Fitting a helical minibinder to a Rap1a immunity protein

A binder that covers a mixed protein surface has to bury nonpolar side chains against one another while leaving nearby polar groups with partners or with access to water. The Rap1a immunity protein domain-containing protein of Methylocystis echinoides poses this problem along a helix rich in valine, leucine and threonine, bordered by loops that carry both aromatic and polar residues. The binder here is a helical protein of 91 residues. All structures and outcomes below are predictions from a model, with no experimental test behind them.

Target sequence: MVTRRRSSLAFALATALILCSGEAFSEDVFNGNRMYNLCTTGKSNPAVKSHATTYVSGVLNTLQLVQSSKSFPKLVCLPDGVTYEQAVDIFCKYLEQNPEQRSKNSAILIVASLARAFPCPN

Starting binder: MLDEILKIMKKNGVSDSQIEAFKSAWEQAADSVAADLDDDDEDFQELLTLMISMGYMMANAPMSPDIQKKIFKDLRKLLKKKLDGDDDDDQ

In silico complex, binder last:
């Protein structure tokens, strides 16, 4: 009993076109797998490192605005002297050490990793 | 909240094409957040969506530091009004 996969040129081309058009706008930009890829590539590519750092800084700057609200608990308290590059290194280490979490939303992971490293005092 | 953020961006000189890209990023971020969280905290989901969208815009939209500062100043006012409200307790 043999199932023959006819890879006729027309069938292969049609399949490839469908797959390409269906994959162009993946949401993986917003999850930890995408960010982990930026973490690893950025070790040897300064433009990728800068891209990841700018994304994380935008997330953290927005968190600081949200945490300034009386109605919202302070989750992350960055000490003086902590740079965004240092924050990215902490986030990337968290992703490296927690591969089972990488499918989660990147903002959740940024907050979780930095709240562990820089908790707010009671 | 999205409409108010788009007004802030336009007021501060962000191009119409970048604004449309931000709107698309916001919609994708909202779908991602909803897929990852329980659906019972829409305010929290919207704040996460905002954080992702702002990070995406800063990483992908070349802006001067002056424009970024103005956007965050206006965003601070917006968030204070939405989160704390004018009807909250004493100030």

At the start, the binder's third helix lays L47, L50 and M51 over a patch formed by target V59, T62, L63, V66 and F72. Its fourth helix gathers around target L65, and its second reaches target K104 and N105. Each candidate is made from the template, the best design so far, and compared with it.

The first candidate, M51L+N60Y, is a poorer predicted binder. Binder M51 touches target V59, T62 and L63, whereas the shorter, branched leucine misses V59. Tyrosine at 60 forms a hydrogen bond to target H51, which the asparagine only grazes. The pose shifts, however, and binder F44 leaves target F72. These losses may outweigh the new bond, though neither swap can be blamed alone.

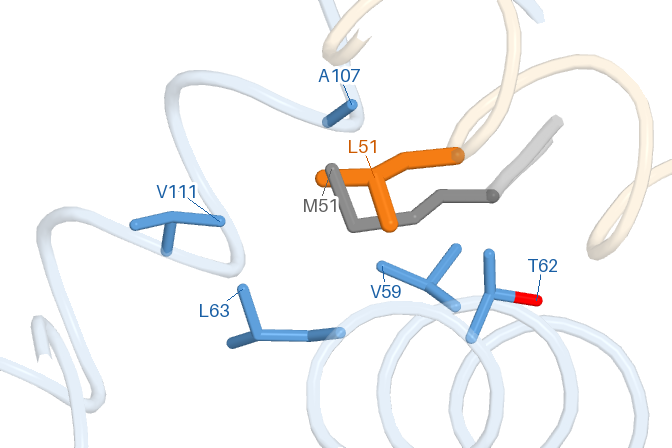
M51L near target V59, T62 and L63, with the old side chain in gray, the new one in orange and target residues in blue. Throughout, dashed lines are the polar contacts of just the one model drawn; the text goes by what most predictions agree on, which may be fewer bonds.

L50M+A59L is predicted to weaken binding. Methionine at 50 meets target T62 just as leucine does. Leucine at 59 adds packing against target V29 and H51 but lacks the alanine's backbone hydrogen bond to H51. Binder M51 also loses target V59, and binder I52 loses target F30, so the extra bulk may disturb the seating of the helix.

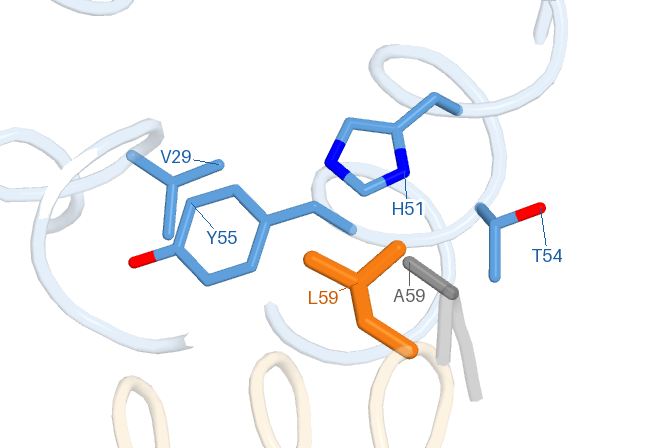
A59L beside target V29, H51, T54 and Y55.

Q28A+T49A is inferior by the score. Binder Q28 brushes target F25, S26 and F30, and alanine gives up even that. Position 49 has no lasting contact in either form. Such small changes do little to explain the result.

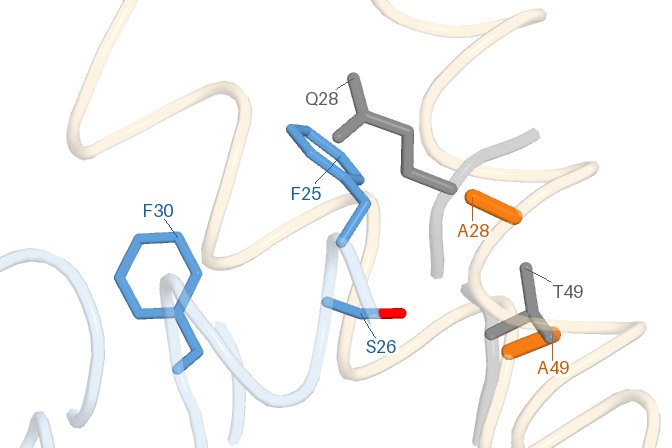
Q28A and T49A, with target F25, S26 and F30.

D36S+M58R is predicted to be helpful. Binder M58 lies only lightly against target T54 and G58. Arginine packs against both, reaches target N61 and forms a hydrogen bond to target S57; its long stem and polar tip plausibly suit this partly polar stretch. Serine at 36 gives up the aspartate's packing on target K104 and N105 and its bond to the N105 backbone. The contacts point toward arginine without isolating it, and both swaps enter the template.

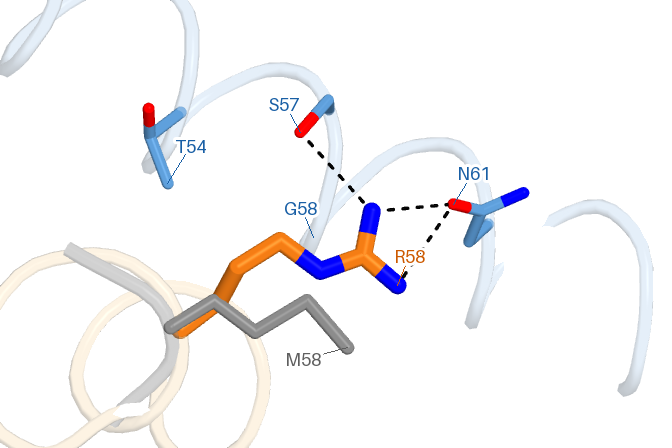
M58R beside target T54, S57, G58 and N61.

With G55F+R58D, the design is far less likely to bind, by the model, and no reliable pose emerges. Binder G55 sits close to target T54, Y55, G58 and V59, where a phenyl ring probably has no room. Aspartate also removes the long reach of binder R58, so this pair alone cannot separate the two effects.

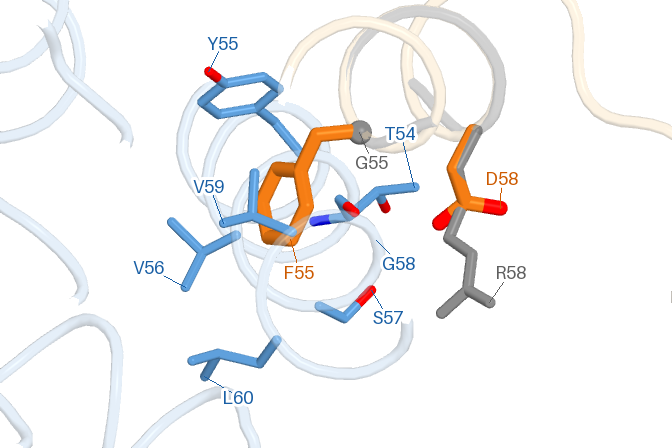
R58D and G55F laid onto the earlier design's pose, near target T54, Y55, S57, G58 and V59.

Q28S+N60Y is a much poorer predicted binder, which the model cannot place with confidence. In the template, binder Q28 rests on target F30, and N60 just reaches target H51. Both swaps change positions already altered in losing candidates, suggesting that shortening 28, enlarging 60 or both may be costly.

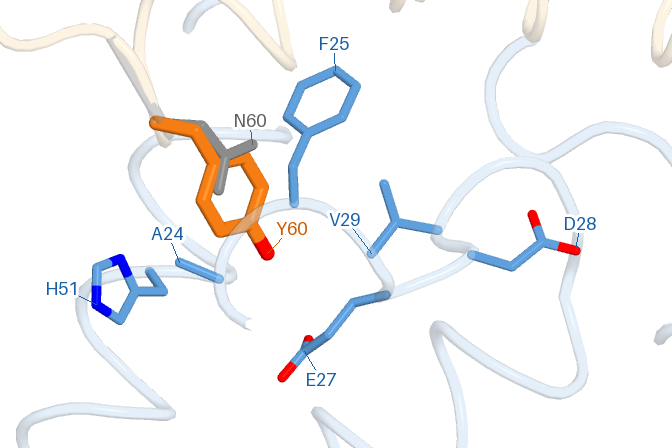
N60Y with target F25, D28, V29 and H51.

L47R+L79A is predicted to be very harmful, leaving the pose uncertain. Binder L47 normally covers target V66 and F72, while L79 covers target L65 and V66. One swap brings charge to this nonpolar patch and the other removes much of a side chain that shields it. Either could contribute.

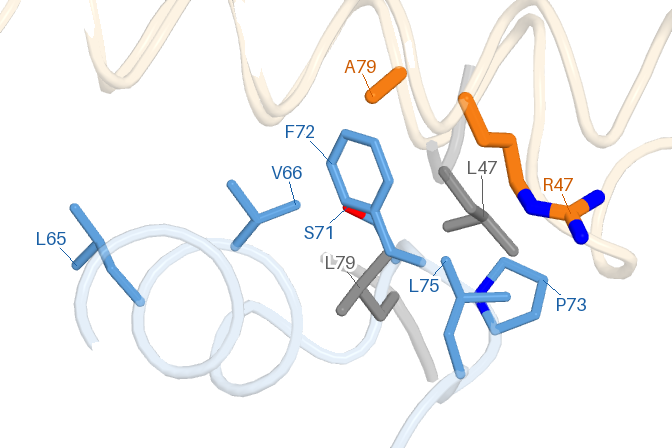
L47R and L79A near target L65, V66 and F72.

S32T+L47K is also predicted to weaken binding greatly, and has no dependable pose. Binder S32 forms hydrogen bonds to target N105 and the backbone of target F30, an arrangement that threonine's extra methyl could crowd. Lysine again puts charge where leucine meets target V66 and F72, and stripping water from a charged group is generally expensive.

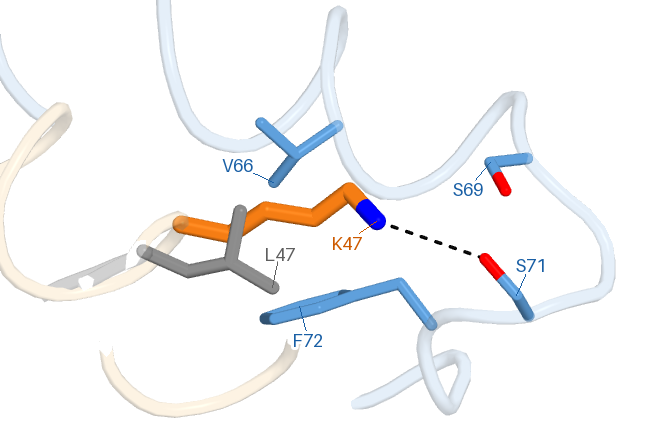
L47K near target V66, S69, S71 and F72.

M9L+I52S is superior by the score. Binder I52 packs against target F30 and A107, but serine instead forms hydrogen bonds to target Y55 and N105. A small hydroxyl side chain seems to fit between these polar partners. Binder V33, S36 and M51 gain packing on target N105, K104 and V66, respectively, while binder Q28, A59 and L79 lose target F30, T54 and V66. Position 9 stays clear of the target, making serine the likelier cause, though this is unproven. Both swaps are carried forward.

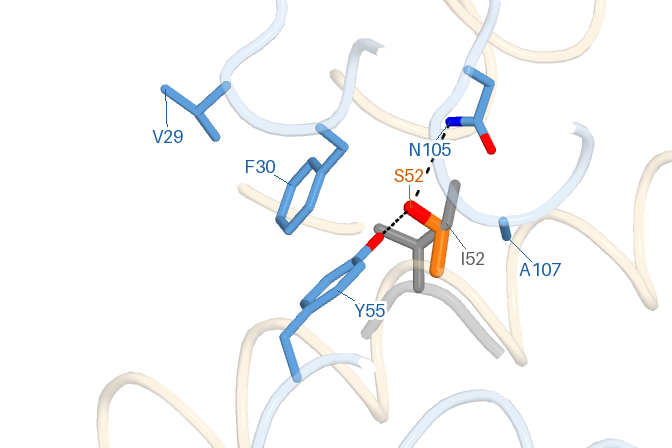
I52S among target F30, Y55, N105 and A107.

A59V+L79F makes a poorer predicted binder. Valine extends the alanine's contact with target Y55 to H51 and T54, and phenylalanine adds target V66 to the leucine's contact with L65. Meanwhile binder M51 loses target V66. As with A59L, a larger residue at 59 touches more of the target in a design that fares worse, hinting that space there is limited.

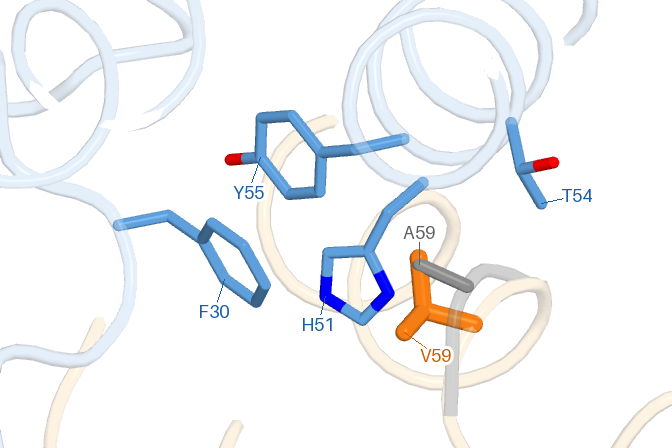
A59V beside target H51, T54 and Y55.

F44H+L47R is less likely to bind, by the model. Histidine fails to keep the contact between binder F44 and target F72. Arginine still lies against target V66 and F72, but binder M51 loses target V66, and the hydrogen bonds from binder S52 to target Y55 and binder D84 to target S71 disappear. Arginine can thus be accommodated in a pose, although every candidate with a charge at 47 has lost ground.

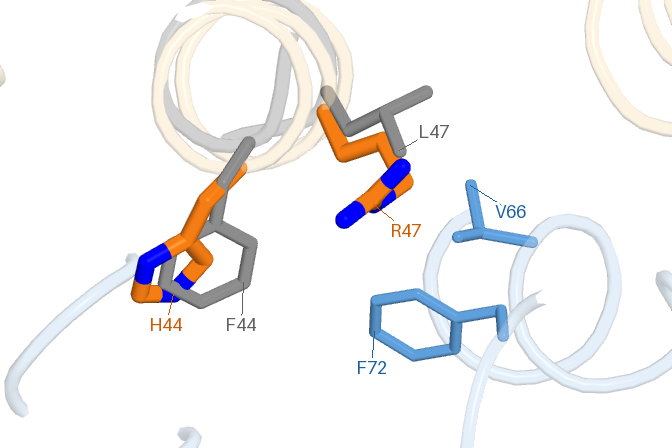
L47R and F44H beside target V66 and F72.

L47I+R58D is predicted to be harmless, scoring about level with the template, which stays unchanged. Isoleucine preserves the nonpolar contact with target V66 and F72, and binder L79 gains V66 as M51 loses it. Aspartate retains target G58 but drops the arginine's packing on T54 and bond to S57. Arginine therefore looks dispensable in this setting, and G55F becomes the stronger suspect in the earlier G55F+R58D result.

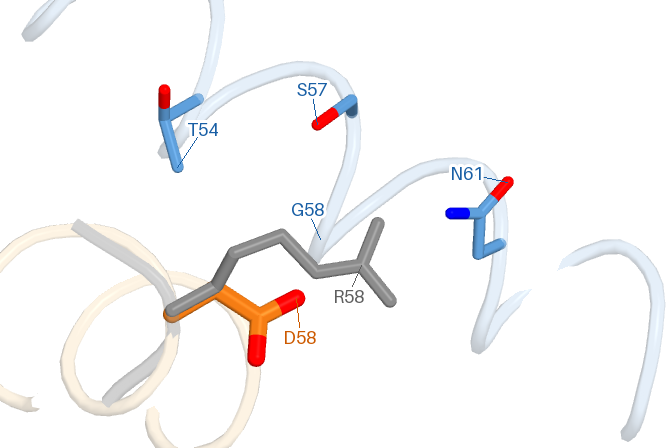
R58D near target T54, S57, G58 and N61.

L37S+L83F leaves predicted binding essentially unchanged. Serine only skims target I108, which binder L37 packs against. Phenylalanine at 83 trades packing on target S69 for target F72 and keeps its backbone hydrogen bond to target S71. Target V66 again passes from binder M51 to L79, and binder S52 loses its bond to target Y55. Gains and losses may cancel, and neither swap is kept.

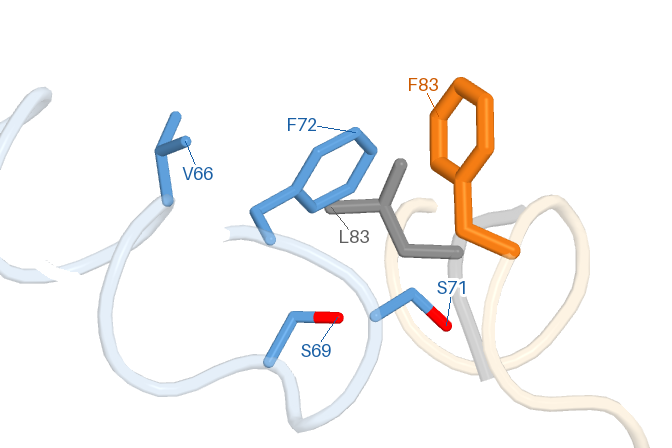
L83F near target V66, S69, S71 and F72.

F44L+N60T is neither superior nor inferior by the score, so the template stands. Leucine at 44 maintains the contact with target F72 that histidine lost, suggesting that nonpolar character matters more than a ring. Threonine at 60 gives up a faint contact with target H51. The bond from binder S52 to target Y55 is again absent at no evident cost.

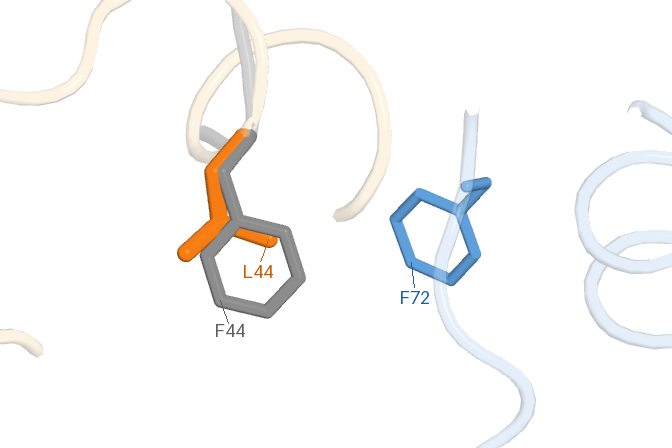
F44L beside target F72.

S36L+R58H is predicted to be harmful. Leucine at 36 keeps target K104 and adds I108, but lacks the serine's hydrogen bond to the backbone of target N105. Binder V33 and L37 lose target N105 and I108, and binder S52 loses its bond to target Y55. Histidine at 58 still packs on target T54 and G58 without bonding to S57. Since the R58D candidate lost that bond and held level, crowding by leucine is a plausible cause.

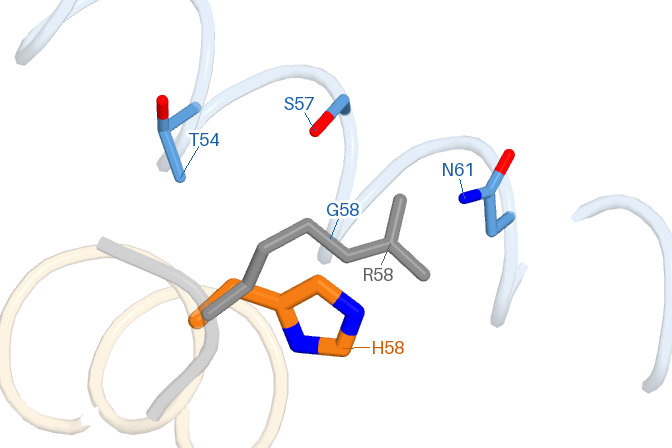
R58H beside target T54, S57, G58 and N61.

I5V+M57Q is a better predicted binder and becomes the template. Neither position makes sustained contact with the target before or after the swaps, so the interface offers no explanation. A slightly smaller side chain at 5 or a more polar one at 57 might act through the binder's own fold.

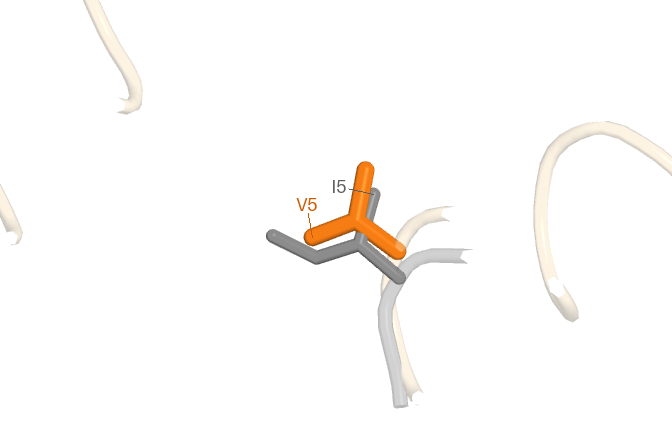
I5V, with no target residue close enough to be drawn.

This design is the best overall, combining I5V+M9L+D36S+I52S+M57Q+M58R. It is a far better predicted binder than the start, and the model is confident of its interface.

Final binder: MLDEVLKILKKNGVSDSQIEAFKSAWEQAADSVAASLDDDDEDFQELLTLMSSMGYQRANAPMSPDIQKKIFKDLRKLLKKKLDGDDDDDQ

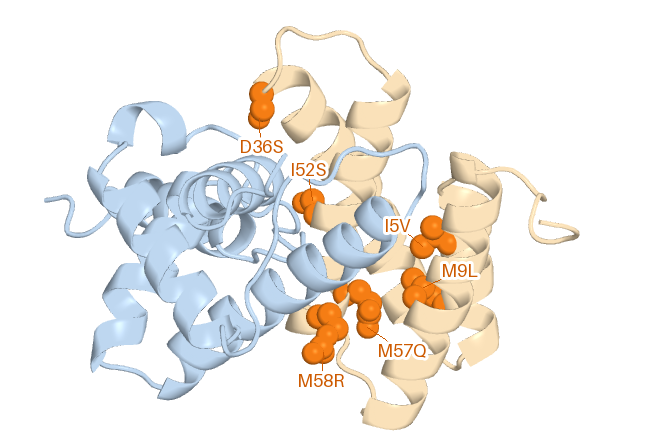
The final complex, with the target in pale blue, the binder in pale orange and side chains that differ from the start as orange spheres.

For this target, the predictions favor a nonpolar core with well-placed polar groups around it. Binder F44, L47, L50, M51 and M54 cover target T62, L63, V66 and F72, while binder F72, L75 and L79 surround target L65. Leucine at 44 and isoleucine at 47 appear acceptable. Binder L37 and L48 meet target I108, and binder Y56 meets target D28 and F30. Serines at binder positions 32, 36 and 52 supply hydrogen bonds to target N105, and binder D84 bonds to the loop spanning target S69 to S71. Arginine at binder position 58 lies over target T54 and G58, but does not appear essential.

The predictions also favor keeping binder G55 and A59 small. They argue against charge at binder position 47, histidine at 44, leucine at 36, tyrosine at 60 and shortening Q28. Because every swap came with a partner, these preferences remain inferences, and a side chain that touches more of the target does not necessarily improve predicted binding.